A nanobody against a DUF4279 domain-containing protein

The starting design was a nanobody that sat across the strands of its target, a DUF4279 domain-containing protein from Pseudomonadota. Every structure and binding effect described here was computed, and none was measured.

Target sequence: MGIAEHSVVSFRIFGDGLVPSEVTSILGCEPTHSCAKGDIRVGPKTGNKYVEKTGLWSLAAEDRRPEDIPAQILEILGKFPEDPAVWAILRSRYTMDFFCGVFMGSSNDGLEFSPEVLGALSSRGISLSLDIYDPSED

Starting nanobody, numbered sequentially along the chain: EVQLVESGGGVVQPGGSLRLSCVASRILYDDYQMAWYRQTPGNQRDWLATIYGAGTTYYADSVKGRFTVSRDNAKNTVYLQMNSLRPEDTALYYCRDPGDNYWGQGTLVTVSS

The two are predicted to dock like this:
Amino acid sequence: MGIAEHSVVSFRIFGDGLVPSEVTSILGCEPTHSCAKGDIRVGPKTGNKYVEKTGLWSLAAEDRRPEDIPAQILEILGKFPEDPAVWAILRSRYTMDFFCGVFMGSSNDGLEFSPEVLGALSSRGISLSLDIYDPSED
Amino acid sequence: EVQLVESGGGVVQPGGSLRLSCVASRILYDDYQMAWYRQTPGNQRDWLATIYGAGTTYYADSVKGRFTVSRDNAKNTVYLQMNSLRPEDTALYYCRDPGDNYWGQGTLVTVSS
């Protein structure tokens, strides 16, 4: 089975009531990025104001070349508590996904997810989102 | 919800250049992907380029070497520099936030003599 050239994976938590410091405390891990709904950011060069439309907590895995989304998922989950009670709380308050960019090397590359990875996502209430790019013409 | 506004389209002669801009209503972080697409009438939108990380880029074969995607997170802006334009590049150009599946309204590029 052909392997995609490159994968990029971020774990994301969304919610209008999200307080980034609370999520950081619950997960025991600092995010790559986070914000609360209504946060105001001022562009340093333009002075333009930007208002965050929802709360976000996001953590990026190290890139993989070639693709290894399963390893990136396990890399991120390995930073977090395994306690099901933690995930029951998060699932009850927020929407969560792994957002995965998949950069194909040919028009016919495959992806495979083990029962371990699928089970880890399902038990935590985490969706898998794939954004797949085929560079080939025709 | 995220709003994306493209600009910079116009009419240009073959061999010419244009720079498109896409302004996002939220802060663009390095771990987010932003992408450019184009569409001709009666066809699906074609992927052109994606940028992620601090400058990691990926291109469709049809535009590799002619188009360059870049970002300026301080301005919440993604750019598409288009060089060596051809008549077949005539299309409506869109930027996209794949993470939340938002699209802009598009900016028209016409390449004709």

In CDR1, the binder's I27, Y29 and D31 met the target around H33, R41 and Y50. Framework W47 and CDR2 residues T50, Y52 and Y58 covered a patch including the target's H6, F103, Y133 and P135. In CDR3, R96 and D100 formed salt bridges with the target's D131 and R12, respectively. Each trial changed the binder and was compared with the reference, the best design so far, initially this one.

Trial 1 was Q33->R, in CDR1, and predicted recognition of the target was far poorer. The glutamine had only grazed the target's V8, F99, G101, D131 and Y133, and the variant had no reliable pose. A long, charged side chain probably suited this largely nonpolar patch badly, even with an aspartate nearby.

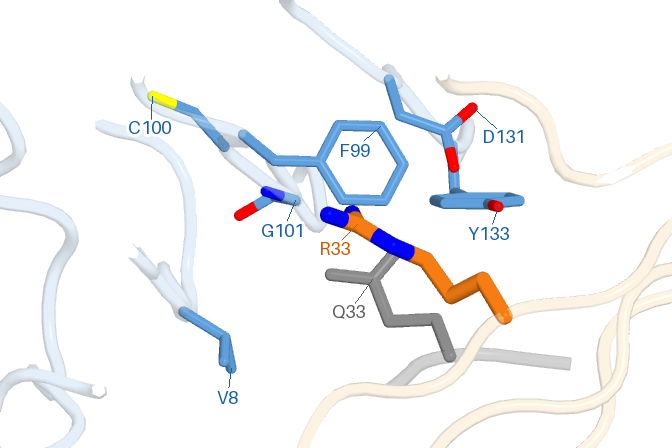
Q33->R is shown near the target's V8, F99 and D131, with the old side chain gray, the new one orange and target residues blue. These views use one predicted model apiece and draw its polar contacts as dashes; some don't hold up in repeat predictions, and the text doesn't count them.

Trial 2 made Y52->R/G99->L, which sharply lowered predicted affinity. In CDR2, Y52 had hydrogen-bonded to the target's H6 and packed against H6, V8 and F103. In CDR3, the backbone of G99 had bonded to the target's R12. The variant could not be placed confidently, and either losing the ring or crowding the glycine's position might have been responsible.

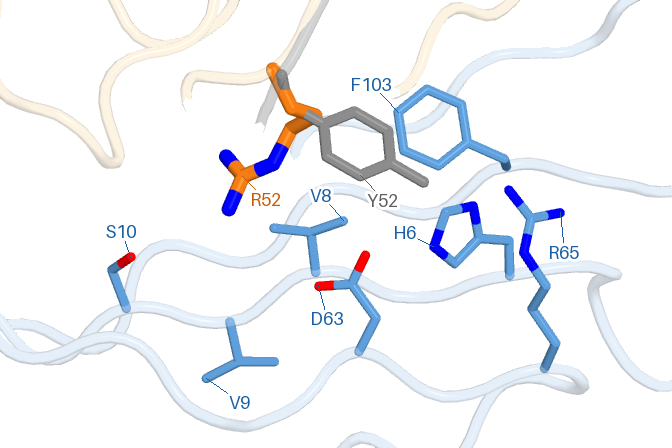
Y52->R, laid onto the reference pose, appears by the target's H6, V8 and F103.

Once Q33->F was made in trial 3, the binder was predicted to bind about as before. The new ring packed against the target's V8, F99, G101 and F103, while the binder's Y58 gained contact with the target's H6 and lost P135. The patch evidently accepted a nonpolar ring more readily than arginine, but with no net benefit, so the reference stayed.

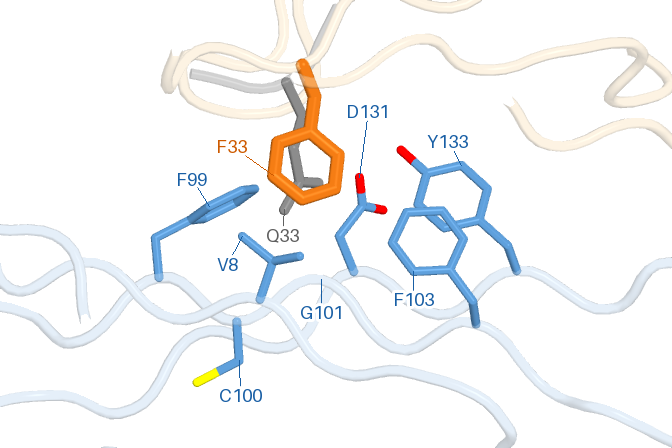
Q33->F is shown among the target's V8, F99, G101 and F103.

In trial 4, the Q33->R/Y58->F variant, computed recognition was much poorer. The phenylalanine lacked the hydroxyl of Y58, a residue that had hydrogen-bonded to the target's E5 and M104 backbone. No dependable pose emerged, but the arginine had done that alone, so little was learned about position 58.

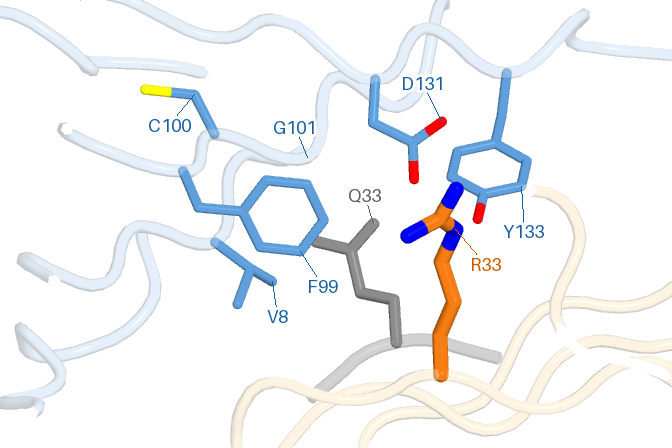
Q33->R is drawn beside the target's F99, D131 and Y133.

Trial 5 tried T50->M, in CDR2, and it cut predicted affinity heavily. The threonine had nestled against the target's F103 and Y133, and the variant's placement was uncertain. Methionine often packs well on aromatic rings, so its length may have been the problem.

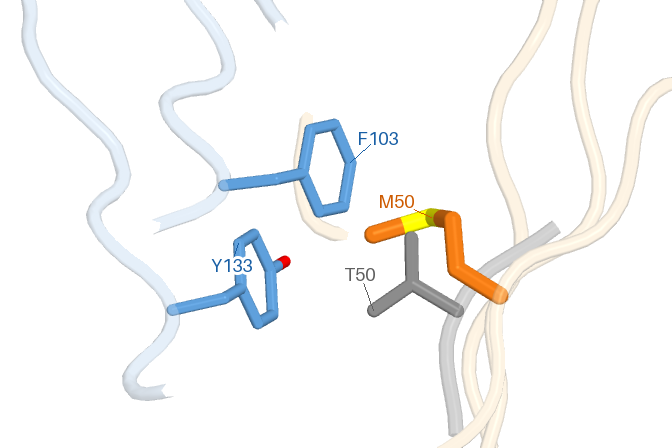
T50->M is shown against the target's F103 and Y133.

With Y32->N/Y52->D in trial 6, the binder was expected to bind far more loosely, and it had no convincing pose. Y32, in CDR1, had lightly touched the target's R12, L56 and S58, while Y52 had rested on H6, V8 and F103. Both replacements of Y52 had now accompanied large losses, suggesting that its ring mattered, though neither was tested alone.

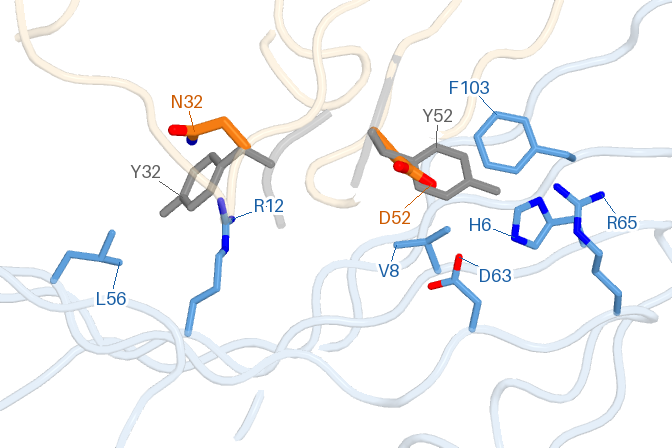
Y32->N/Y52->D, laid onto the reference pose, appears with the target's H6, V8, R12 and L56.

In trial 7, with T50->D, modelled recognition was far poorer. The threonine's fit against the target's F103 and Y133 again gave way to an uncertain pose. Aspartate is short, but burying its charge there would probably be costly. Together with methionine, it suggested a need for something both compact and uncharged.

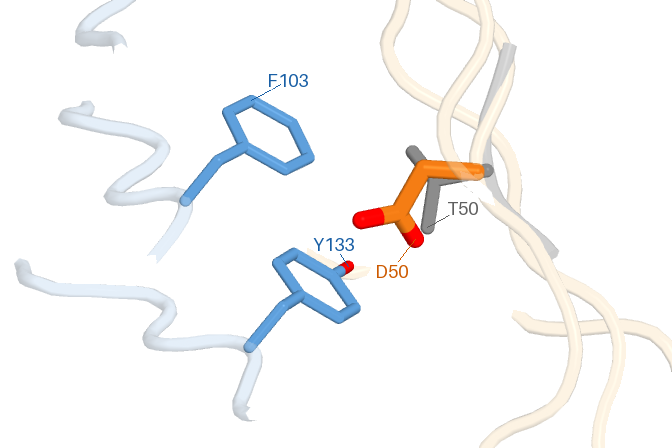
T50->D, laid onto the reference pose, is shown by the target's F103 and Y133.

Trial 8 introduced Y29->F/T56->D, which greatly lowered predicted affinity. Y29 had packed on the target's H33 and hydrogen-bonded to R41, while T56, in CDR2, had just brushed H6 and R65. With no trustworthy pose, the effects of removing a hydroxyl and adding a charge could not be separated.

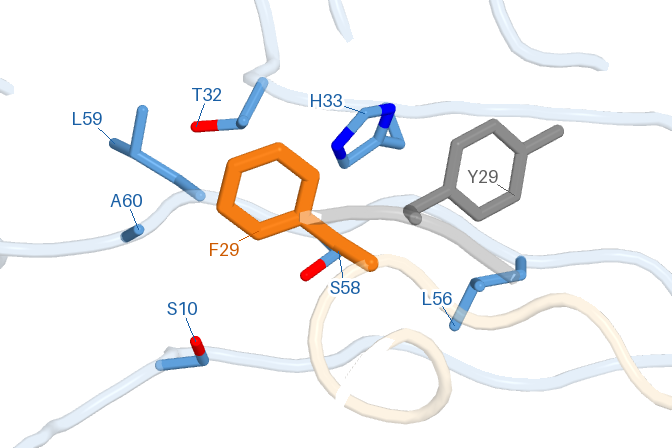
Y29->F, laid onto the reference pose, appears near the target's T32, H33 and A60.

Once D31->S/Y59->H was made in trial 9, the binder was predicted to bind much more loosely. D31 had hydrogen-bonded to the target's H33 and touched T32 and A60, whereas Y59, in CDR2, hardly reached P135. Shortening the aspartate was a plausible cause, but the changes came together and left no reliable pose to inspect.

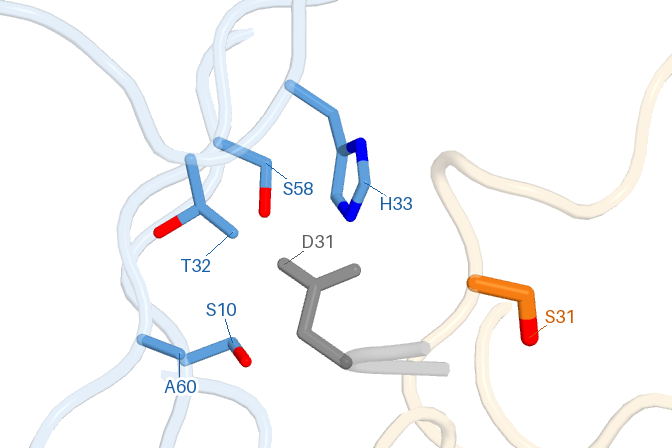
D31->S, laid onto the reference pose, is shown near the target's T32, H33 and A60.

In trial 10, the Y29->H variant, predicted recognition was far poorer, and the pose was unresolved. The smaller, more polar ring presumably could not reproduce tyrosine's packing on the target's H33 or its reach toward R41. The starting design remained the reference.

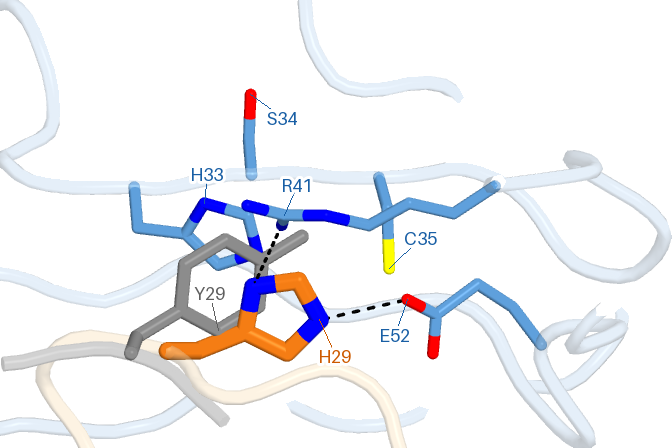
Y29->H is drawn with the target's H33, R41 and E52.

Trial 11 made Y58->F/D100->F, and this raised predicted affinity. F58 packed on the target's H6 and F103, giving up the tyrosine's hydrogen bonds and its contact with P135. F100 traded the salt bridge with the target's R12 for packing on F14. Elsewhere, the binder's E1 paired with the target's K53 and Y29 bonded to E52, while Y52 lost its packing on H6. Added nonpolar contact might have explained the gain, but this trial alone could credit neither change. Both were carried into the new reference.

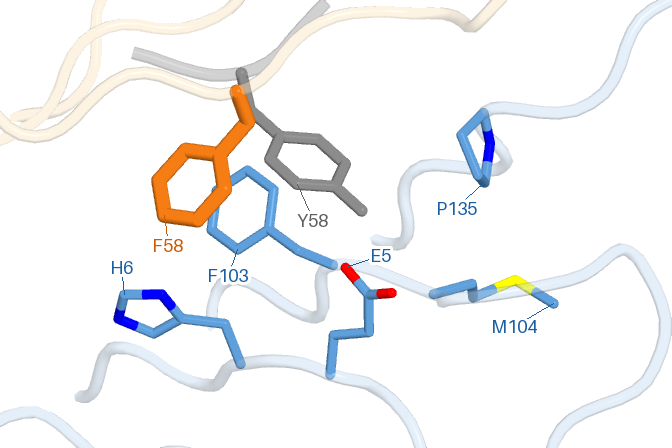
Y58->F is shown by the target's E5, H6, F103 and P135.

With Y29->W added in trial 12, the binder was expected to bind about as before. Tryptophan kept the packing on the target's H33 but lost the hydrogen bond to E52. Set beside histidine's result, this suggested that a large ring mattered more than that bond. The reference kept its tyrosine.

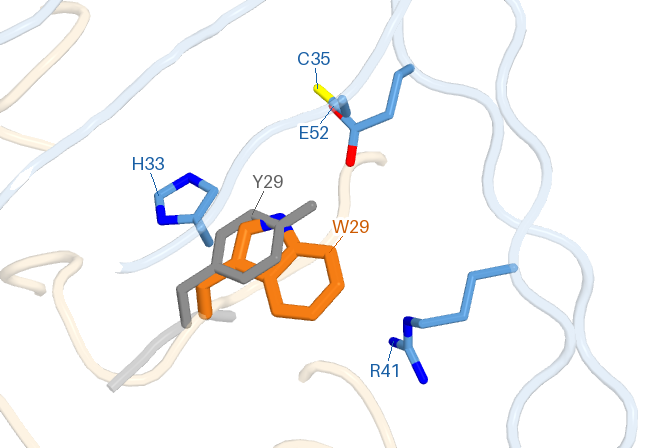
Y29->W is shown with the target's H33, R41 and E52.

In trial 13, the Y29->R/D31->N variant, computed recognition was much poorer, with no credible pose. In the reference, Y29 had lain on the target's H33, and D31 had hydrogen-bonded to H33 and S58. Losing the ring, losing the negative charge or bringing arginine near the target's R41 could each have contributed.

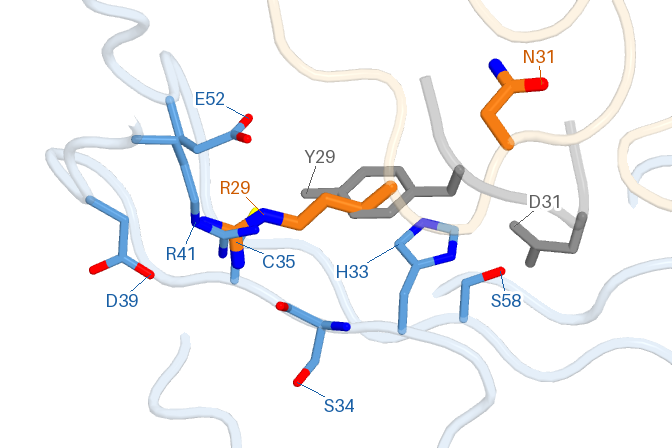
Y29->R/D31->N, laid onto the reference pose, appears near the target's H33, R41 and S58.

Trial 14 tried F58->H, which lowered predicted affinity. Histidine still packed on the target's F103 but no longer on H6. Among other shifts, the binder's W47 lost the target's P135, and Y29 lost its bond to E52. The smaller ring probably covered this patch less well, so the change was dropped.

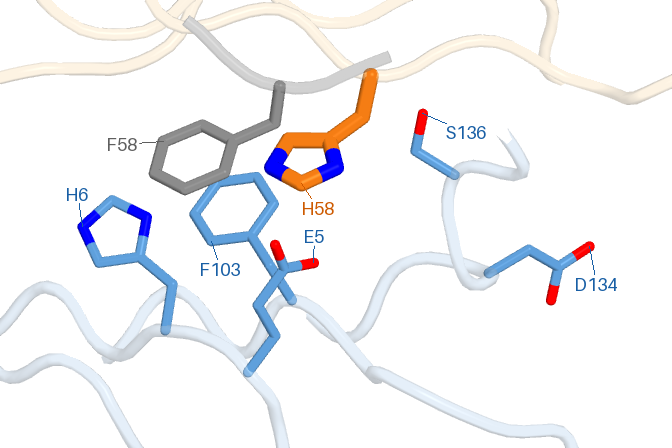
F58->H is drawn beside the target's H6 and F103.

Once I27->H/P98->W was made in trial 15, the binder was predicted to bind far more loosely. I27 had packed on the target's R41 and Y50, and P98, in the reference's CDR3, on the target's F99. The variant had no dependable pose. Tryptophan might have crowded or reshaped the loop, but histidine's share was unknown.

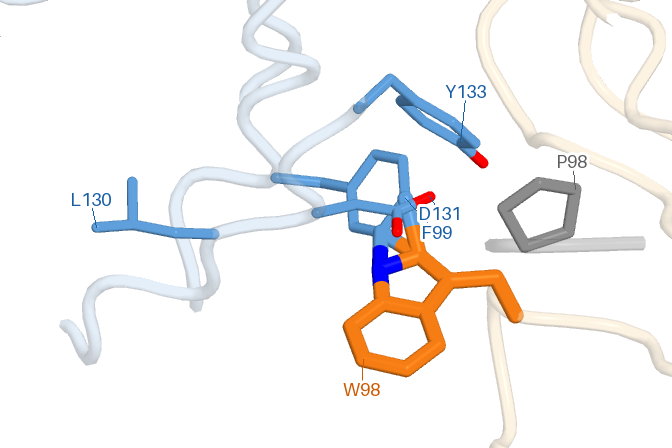
P98->W is shown near the target's F99, D131 and Y133.

In trial 16, with F58->Y, predicted recognition was far better. The restored tyrosine kept the packing on the target's H6 and F103, regained P135, and hydrogen-bonded to H6 and R65. The binder's S25 and R26 also came to rest on the target's Y50, although Y29 lost its bond to E52. The hydroxyl probably helped by anchoring the ring to polar neighbors. This variant became the reference.

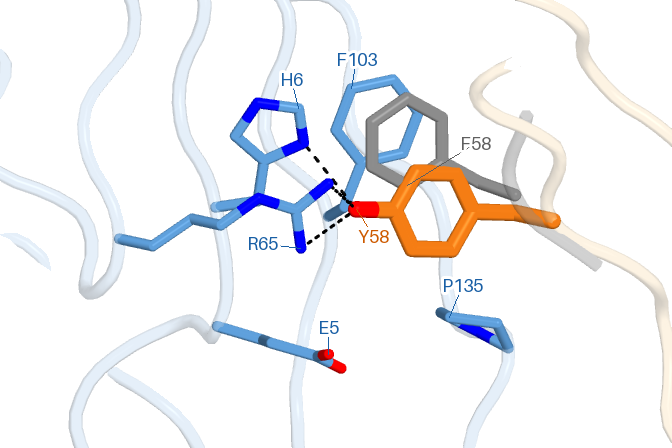
F58->Y is shown among the target's H6, R65, F103 and P135.

That design was the best overall, with a confidently modelled interface and far better predicted binding than the start. Its sequence was: EVQLVESGGGVVQPGGSLRLSCVASRILYDDYQMAWYRQTPGNQRDWLATIYGAGTTYYADSVKGRFTVSRDNAKNTVYLQMNSLRPEDTALYYCRDPGFNYWGQGTLVTVSS

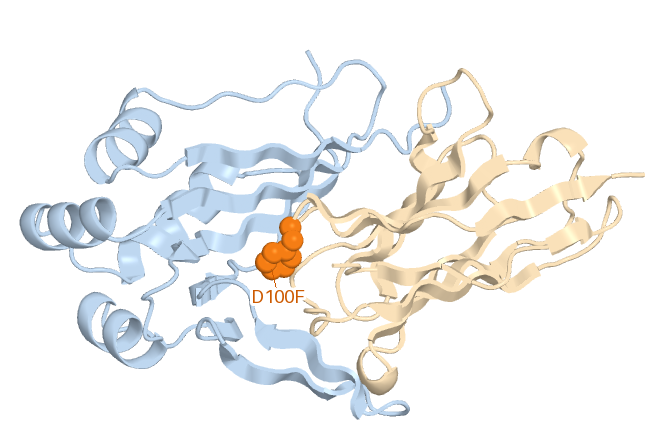
The whole final complex is shown with the target pale blue, the binder pale orange and the side chain that differs from the start as orange spheres.

Only D100->F separated it from the start, which isolated that change and showed that trial 11 had gained despite Y58->F. In this pose, F100 packed on the target's L56 rather than F14, so nonpolar contact seemed useful though its exact partner varied. The target's R12 still bonded to the binder's G99 backbone and touched Y32.

For this target, the predictions favored a nonpolar ring over aspartate at binder position 100, and tyrosine at 58, where it combined packing with hydrogen bonds. They favored compact, uncharged threonine at 50 against the target's F103 and Y133, and a large ring, tyrosine or tryptophan, at 29 against H33. Position 33 accepted glutamine or phenylalanine. The binder's W47 and its R96 bridge to the target's D131 also carried the interface but were never varied, while the case for keeping I27, D31, Y32, Y52, P98 and G99 rested on paired changes. The predictions argued against arginine at 33, methionine or aspartate at 50, histidine at 29, and histidine or phenylalanine in place of tyrosine at 58.